Q: The target is halocyanin, with this sequence: MYSTDRRTFFRAAGAAALAASLAGCAGNGNDGEDDYVDEEPDYGGYLDDVPNYDRTVDATDQGEVRIDVGAGDGLQFEPPAVQISTGTRVVWEWTGEGGDHNVVEEDGAFESETTAAAGHEFSHTFEETGTYLYVCTPHEAVGMKGAVTVV

The starting minibinder is: SFEEYLKNFKEWWEYERKKKLKRGLSEEEVKEIKEGMEKYLREHPELFEKYFPKILERMRREQ

Predicted starting complex, target first:
């Protein structure tokens, strides 16, 4: 393979990374072996500026999924991309880092309040299939965005 | 350079302010966000340097 493309680059990087004990500071302790989707959903470039996006977590076997608001350096959703089954409840939990955050779906399907309070929770149960793109409106410029794909 | 930072910062904030107003935020909300971001970046100057290249790249794509 003489040309480098994103799939080739990600595959090579992903295969090599398993040997490293990563000090990745996930908020909820899902640091073991994450299941990832076999094929990334088409996010239309929405996640291209999300610094912690690499692969979509496959959570289709879970009834509830938790996402940290203010992860990493305080300006991230972690995990930034998840795939779930219909009926799954997603809970966003504020870490208290990074200042004011919210969770605002781009087409208006859900919107949290804006707060900095550690331990604040916002939840949404996804009943319809599709891809839901969301943003923290205060921190959009630094790529604080995520996606939920419902299958 | 410092002069380059000032020019790029002004361009960036105007771009972000317009986006936030387009999303329906009030001028008061936008002002509060600016102040909060300035405070956070003052306390964490390394984060501005980390994110600024990505910010400029995104802005140049013009959505």
């Amino acid at each position: 393979m003489y040309s480098t493309d994103r799939r080739t680059f990600f595959r090579a990087a992903g295969a090599a990374a398993l040997a490293a004990s990563l000090a990745g500071c996930a908020g909820n302790g899902n640091d073991g072996e994450d299941d990832y989707v076999d094929e990334e959903p088409d996010y239309g470039g929405y996640l291209d500026d999300v610094p912690n996006y690499d692969r979509t977590v496959d959570a289709t076997d879970q009834g509830e999924v938790r996402i940290d608001v203010g992860a990493g350096d305080g300006l991230q959703f972690e995990p930034p991309a998840v795939q779930i089954s219909t009926g799954t409840r997603v809970v966003w939990e504020w870490t208290g880092e990074g200042g004011d955050h919210n969770v605002v779906e781009e087409d208006g399907a859900f919107e949290s309040e804006t707060t900095a309070a550690a331990g604040h929770e916002f939840s949404h149960t996804f009943e319809e299939t599709g891809t839901y793109l969301y943003v923290c409106t205060p921190h959009e410029a630094v790529g604080m965005k995520g996606a939920v794909t419902v299958v | 350079s410092f002069e380059e930072y000032l020019k790029n910062f002004k361009e960036w904030w105007e771009y972000e302010r317009k986006k936030k107003l387009k999303r329906g935020l009030s001028e008061e909300e936008v002002k509060e966000i600016k102040e909060g971001m300035e405070k956070y970046l003052r306390e964490h100057p390394e984060l501005f340097e980390k994110y600024f290249p990505k910010i400029l790249e995104r802005m140049r794509r013009e959505q």

A: All the structures and outcomes that follow are predictions from a model, and none has been checked by experiment.

Q: What does K50H do to the starting binder?

A: It gives a poorer predicted binder, so the start remains the incumbent, the best design so far. Binder position 50 lies in helix 3, but neither version has a reliable placement on the target, so contacts cannot explain the drop.

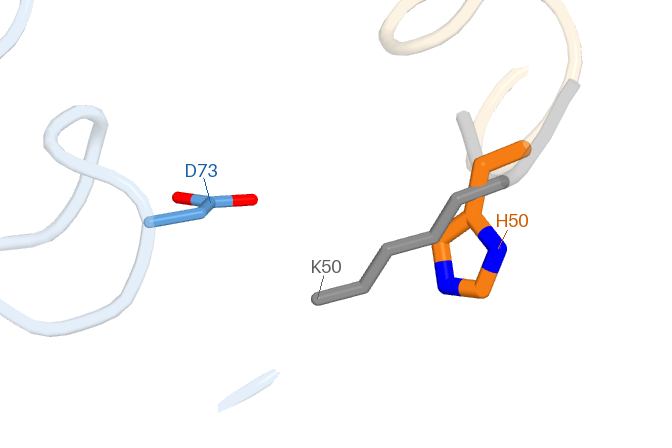
K50H is shown near target D73, with the old side chain gray, the new one orange and target residues blue, as in every close-up. These views use one predicted model apiece and draw its polar contacts as dashes; the text counts only contacts that most of the models share.

Q: And I55S, in the same helix?

A: Computed binding goes up sharply, and this design becomes the incumbent. With isoleucine there is no dependable docked arrangement. The serine rests against target D49 and hydrogen-bonds both to it and to the backbone of target A141. A small hydroxyl side chain seems well suited to linking these two target loops.

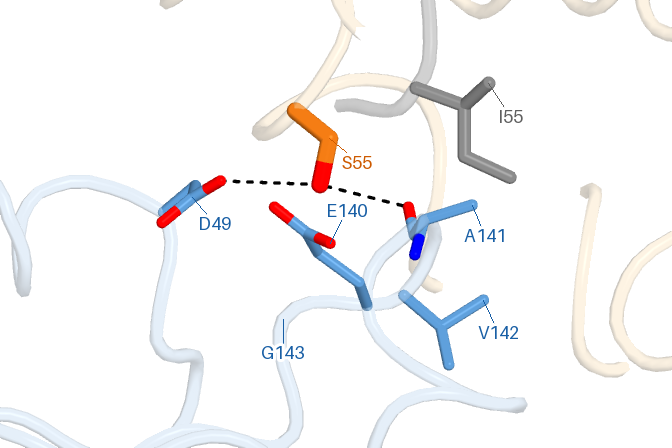
I55S is shown with target D49 and E140 through G143.

Q: What happens when M37N is added?

A: The design is predicted to bind much more tightly, and the edit is kept. In helix 2, methionine simply leans on target P138. Asparagine touches target P138 and A141 and hydrogen-bonds to the backbone of target T137, E140 and A141. Its amide can both donate and accept hydrogen bonds, which probably suits this loop's exposed backbone. Binder Y40 also gains contact with target V142.

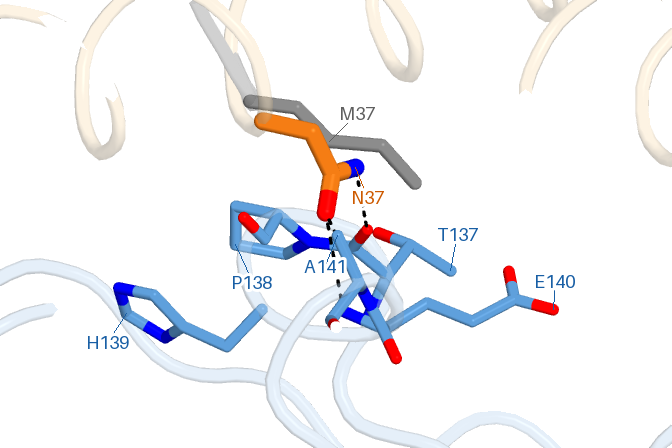
M37N is shown beside target T137 through A141.

Q: How does N37Y compare?

A: It is a far poorer predicted binder, so N37 stays. The complex no longer has a trustworthy pose. A plausible reading is that the large ring cannot fit where the short amide meets the target's backbone.

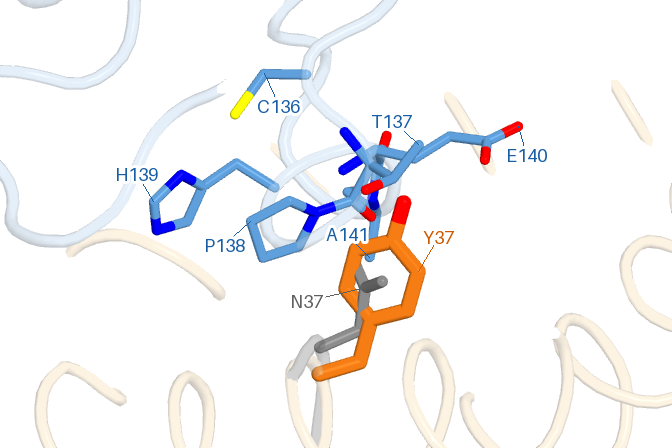
N37Y is laid onto the earlier design's pose, beside target C136 through A141.

Q: What about Y51A?

A: Computed binding falls steeply, and the incumbent stands. Binder Y51, in helix 3, lies against target P51, D73, L75 and V142 and hydrogen-bonds to that aspartate. With alanine, the binder's placement becomes uncertain, presumably because a methyl group replaces neither the ring's broad surface nor its hydroxyl.

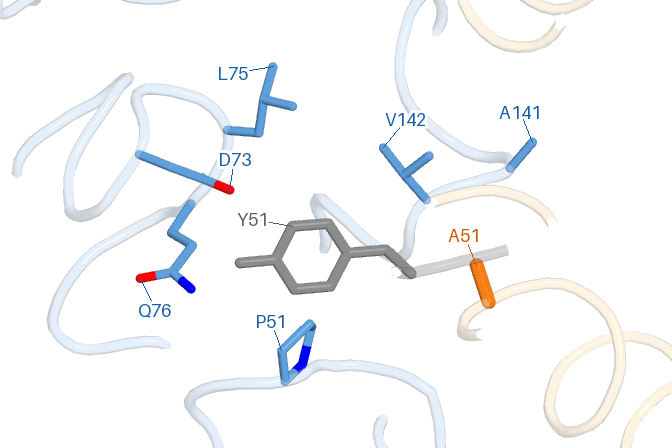
Y51A is shown among target P51, D73, L75, Q76, A141 and V142.

Q: How does the pair N37H+Y40F fare?

A: Predicted binding is about level, so the pair is not adopted. Histidine keeps the backbone hydrogen bonds to target E140 and A141 but lacks the one to T137. In helix 2, phenylalanine covers target L75, H139 and V142 as tyrosine does. Binder S55 gains packing against target A141, while binder F48 loses target V142. The edits could each be neutral or could offset one another.

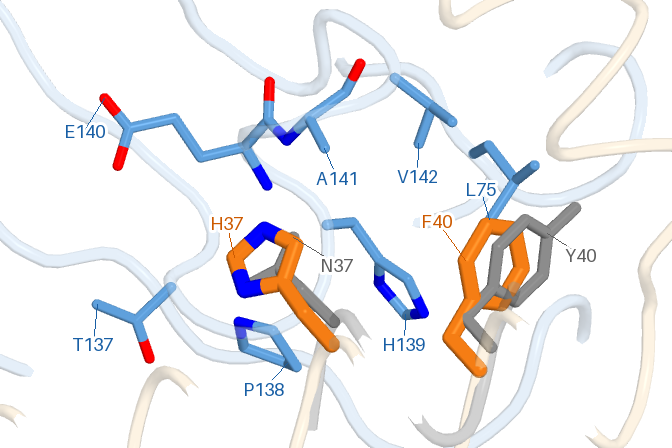
N37H+Y40F is shown with target L75 and T137 through V142.

Q: And K31E+R58K?

A: This is a better predicted binder, and both edits carry forward. Binder position 31, in helix 2, has no lasting target contact with either residue. In helix 3, arginine 58 touches target D49 and hydrogen-bonds to the backbone of target G45. Lysine gives up that bond and lies along target Y46, D48 and D49, still near the like charge of target K145. That fit may help, but neither edit can be credited alone.

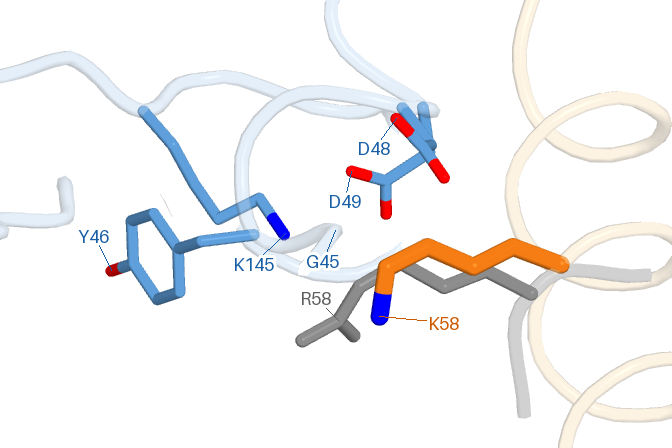
R58K is shown with target G45, Y46, D48, D49 and K145.

Q: What is the effect of G36S?

A: Computed binding hardly moves, and the incumbent keeps glycine. This helix 2 position only grazes target P138, whereas serine settles against it. The added contact apparently brings little net benefit.

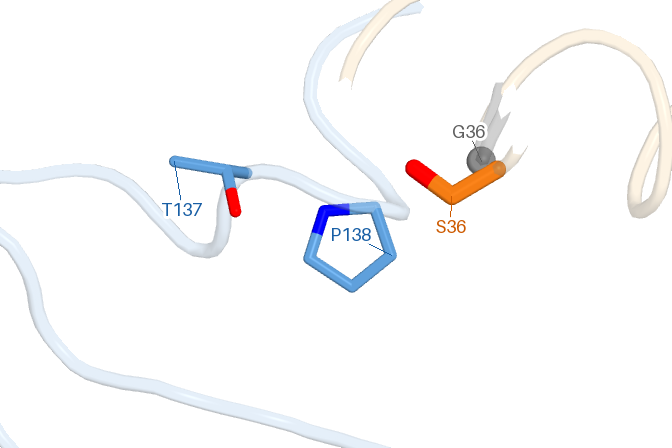
G36S is shown next to target T137 and P138.

Q: What comes of Y40A+S55Y?

A: The design is predicted to bind much more weakly and is set aside. Alanine 40 retains target V142 but loses L75 and H139, and tyrosine 55 makes no sustained contact in place of serine's hydrogen bonds. Binder Y51 also loses target D73 and L75. New contacts, from binder H44 to target L75 and between the backbones of binder N37 and target P138, evidently do not compensate. Either edit, or both, could be responsible.

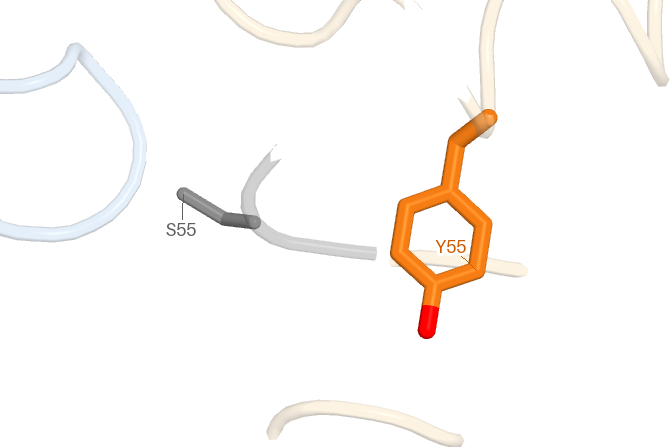
S55Y is shown with the old binder laid onto the new pose.

Q: What does S55L do by itself?

A: Computed binding drops a long way, so serine stays. Leucine touches target D49, A141, V142 and G143, but its side chain cannot hydrogen-bond, and binder Y40 loses target V142. Extra nonpolar surface seems a poor exchange for serine's polar links.

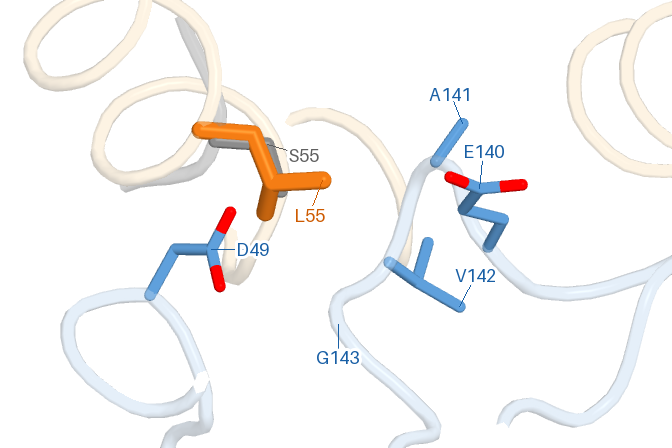
S55L is shown with target D49 and E140 through G143.

Q: And K54N, one position earlier?

A: It makes a poorer predicted binder and is not kept. The helix 3 lysine rests on target D49, while the shorter, neutral asparagine finds no steady partner. The binder also shifts: in helix 1, W12 and K20 lose target E140, and binder R23 forms a salt bridge with it instead. Lysine's reach and charge may help position the binder beside the acidic loop.

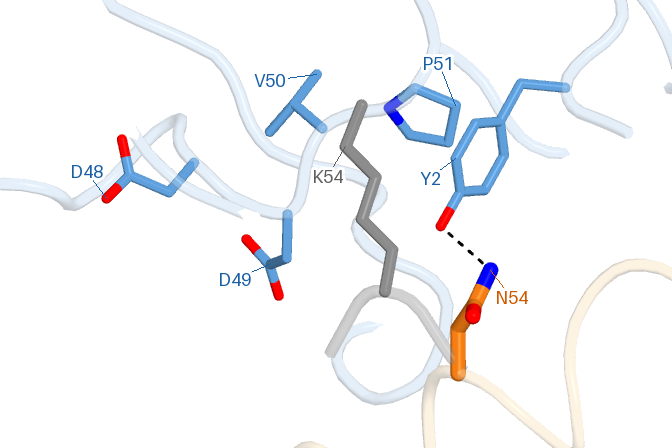
K54N is shown with target Y2 and D48 through P51.

Q: How does S55K turn out?

A: Much weaker binding is predicted, and the incumbent holds. Lysine forms a salt bridge with target D49 and a hydrogen bond to the backbone of target E140. However, it loses serine's bond to the backbone of target A141 and brings positive charge near target K145. Those costs, or its length, may outweigh the salt bridge.

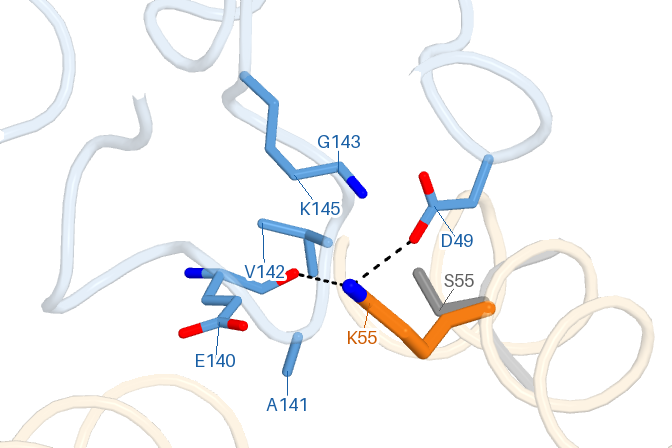
S55K is shown with target D49, E140 through G143, and K145.

Q: What about W12Y+K20M, in helix 1?

A: Computed binding goes down heavily, and neither edit is retained. Tryptophan 12 lies on target E140 and A141, and lysine 20 makes a salt bridge with that glutamate. In the variant's shifted pose, tyrosine touches target A141 and V142 and bonds to the backbone of P138, while methionine meets target T137 and P138. The salt bridge is gone, as are binder N37's hydrogen bonds to target T137 and E140. These losses may explain the fall, though this design cannot separate the edits.

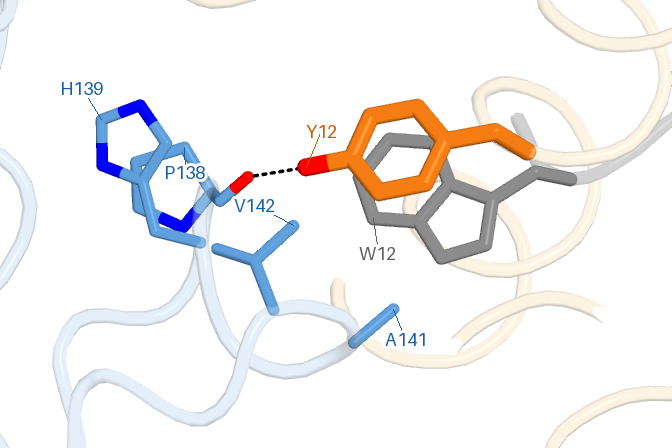
W12Y is shown near target P138, H139, A141 and V142, with the old binder laid onto the new pose.

Q: What does Y40F do alone?

A: It yields a better predicted binder, which becomes the incumbent. Both rings sit against target L75, H139 and V142, so the contacts do not explain the gain. Possibly this largely nonpolar patch prefers a ring with no hydroxyl to bury.

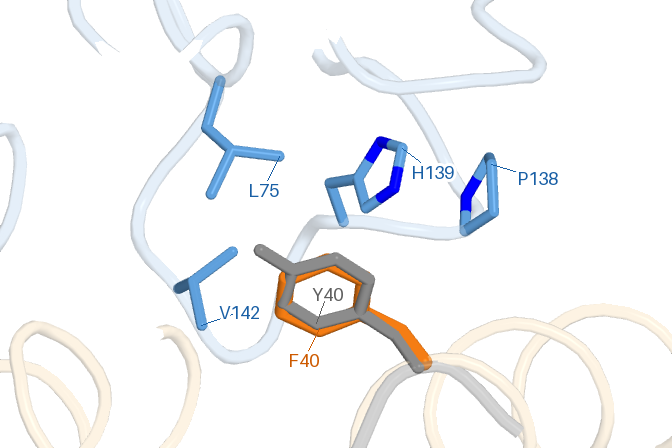
Y40F is shown with target L75, P138, H139 and V142.

Q: How does R23T+F52W compare with that?

A: It is predicted to bind far more weakly, so both edits are dropped. Arginine 23, in helix 1, forms salt bridges with target E106 and D107 and bonds to the backbone of E106; threonine has no regular target contact. In helix 3, either ring at 52 touches target A141. Binder K54 gains target P51, while binder S55 loses its packing against target D49. Losing the arginine is a likely cost, but the larger ring may contribute too.

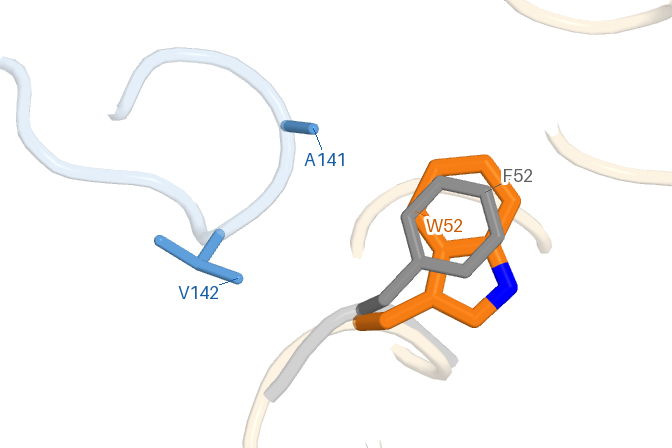
F52W is shown beside target A141 and V142.

Q: And W12Y on its own?

A: Computed binding is essentially unchanged, and the incumbent keeps tryptophan. Tyrosine holds on to target A141 but loses E140, and binder R23 loses its packing against target E106. This tolerance suggests that the earlier fall with W12Y+K20M comes from K20M or from the combination, although the background now includes Y40F.

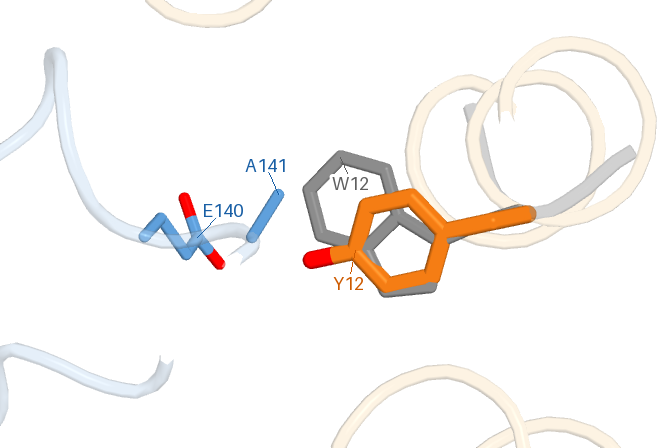
W12Y is shown beside target E140 and A141.

Q: What happens with S55R?

A: Computed binding goes down, and serine remains. Arginine spreads over target D49 and A141 through G143, forms salt bridges with target D49 and E140, and bonds to the latter's backbone. Yet it lacks serine's bond to target A141 and approaches the positive target K145, while binder F48 loses target V142. The site appears to favor a compact polar residue over one with more contacts.

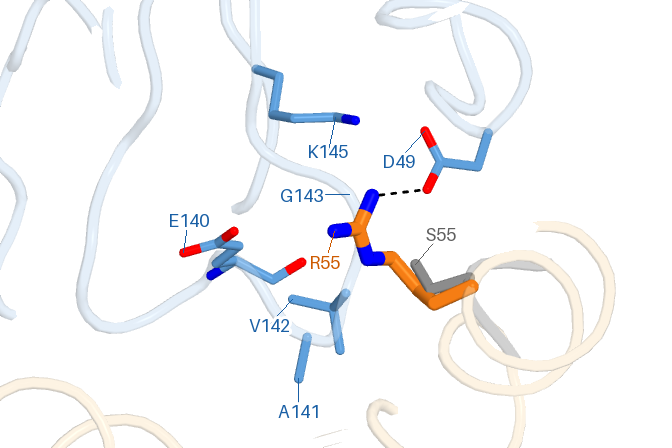
S55R is shown with target D49, E140 through G143, and K145.

Q: What is the result of F52M+K58Y?

A: The pair makes a much poorer predicted binder and is not carried forward. Methionine 52 loses phenylalanine's contact with target A141, and tyrosine 58 touches only target D49, giving up Y46 and D48. Binder L41 picks up target A141, but binder L47 loses target D73, and binder F48 loses target A141 and V142. Helix 3 seems less well seated, with each edit's share unclear.

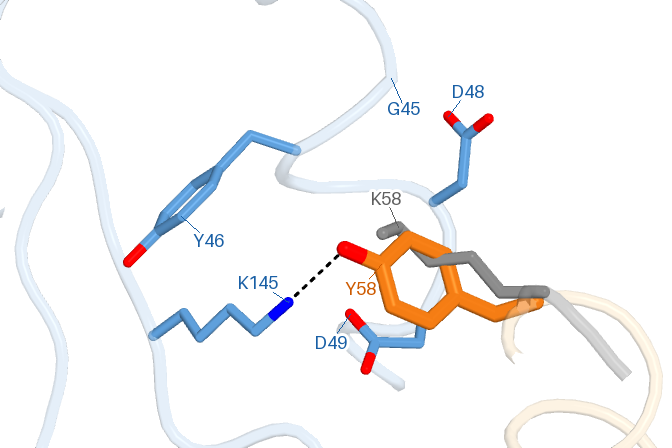
K58Y is shown with target G45, Y46, D48, D49 and K145.

Q: And N37W?

A: Predicted binding is far weaker, leaving the incumbent in place. Tryptophan bonds to the backbone of target P138 and touches H139 and V142, but asparagine's bonds to target T137, E140 and A141 disappear. The binder moves, and its K20 loses the salt bridge with target E140. As with tyrosine, the ring is probably too bulky for this loop.

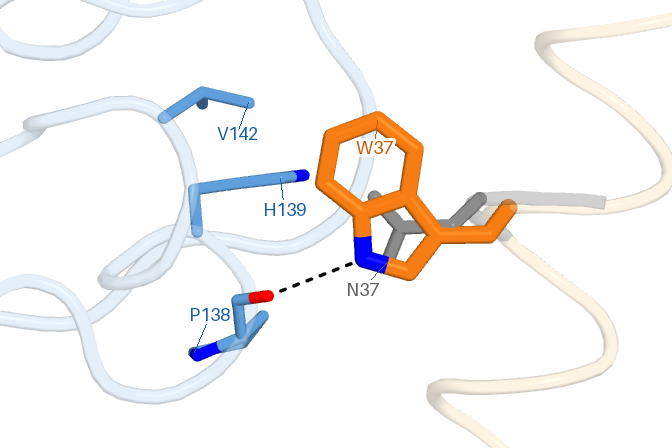
N37W is shown near target P138, H139 and V142, with the old binder laid onto the new pose.

Q: Which design ranks highest overall?

A: The one carrying K31E+M37N+Y40F+I55S+R58K. It has a confidently modelled interface and is a far better predicted binder than the start. Its sequence is: SFEEYLKNFKEWWEYERKKKLKRGLSEEEVEEIKEGNEKFLREHPELFEKYFPKSLEKMRREQ

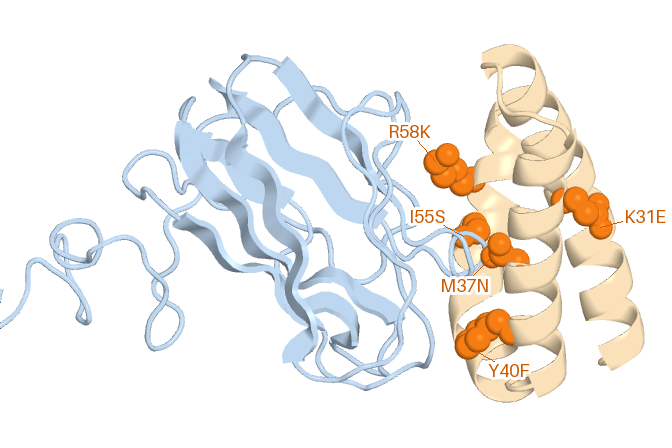
The whole final complex is shown with the target pale blue, the binder pale orange and the side chains that differ from the start as orange spheres.

Q: What does this target want from a binder?

A: The predictions favor compact polar side chains that hydrogen-bond to its loops: asparagine at binder position 37 for the backbone of target T137, E140 and A141, and serine at 55 for target D49 and A141. Alongside them they favor aromatic rings, with binder F40 and Y51 covering target L75 and V142, and the tyrosine also bonding to target D73. Binder F48 and F52 add packing around target A141, as does position 12, where tryptophan or tyrosine serves.

Around that core, the models favor long, positive side chains facing acidic residues: binder K20 at target E140, R23 at E106 and D107, K50 at D73, and K54 and K58 near D49. Support for positions 20, 23 and 58 is less direct, since they change only in paired edits.

The predictions disfavor methionine, tyrosine or tryptophan at binder position 37, bulky nonpolar or long basic residues at 55, alanine at 51, histidine at 50 and asparagine at 54. At 37 and 55 especially, well-placed hydrogen bonds appear to matter more than added contact surface.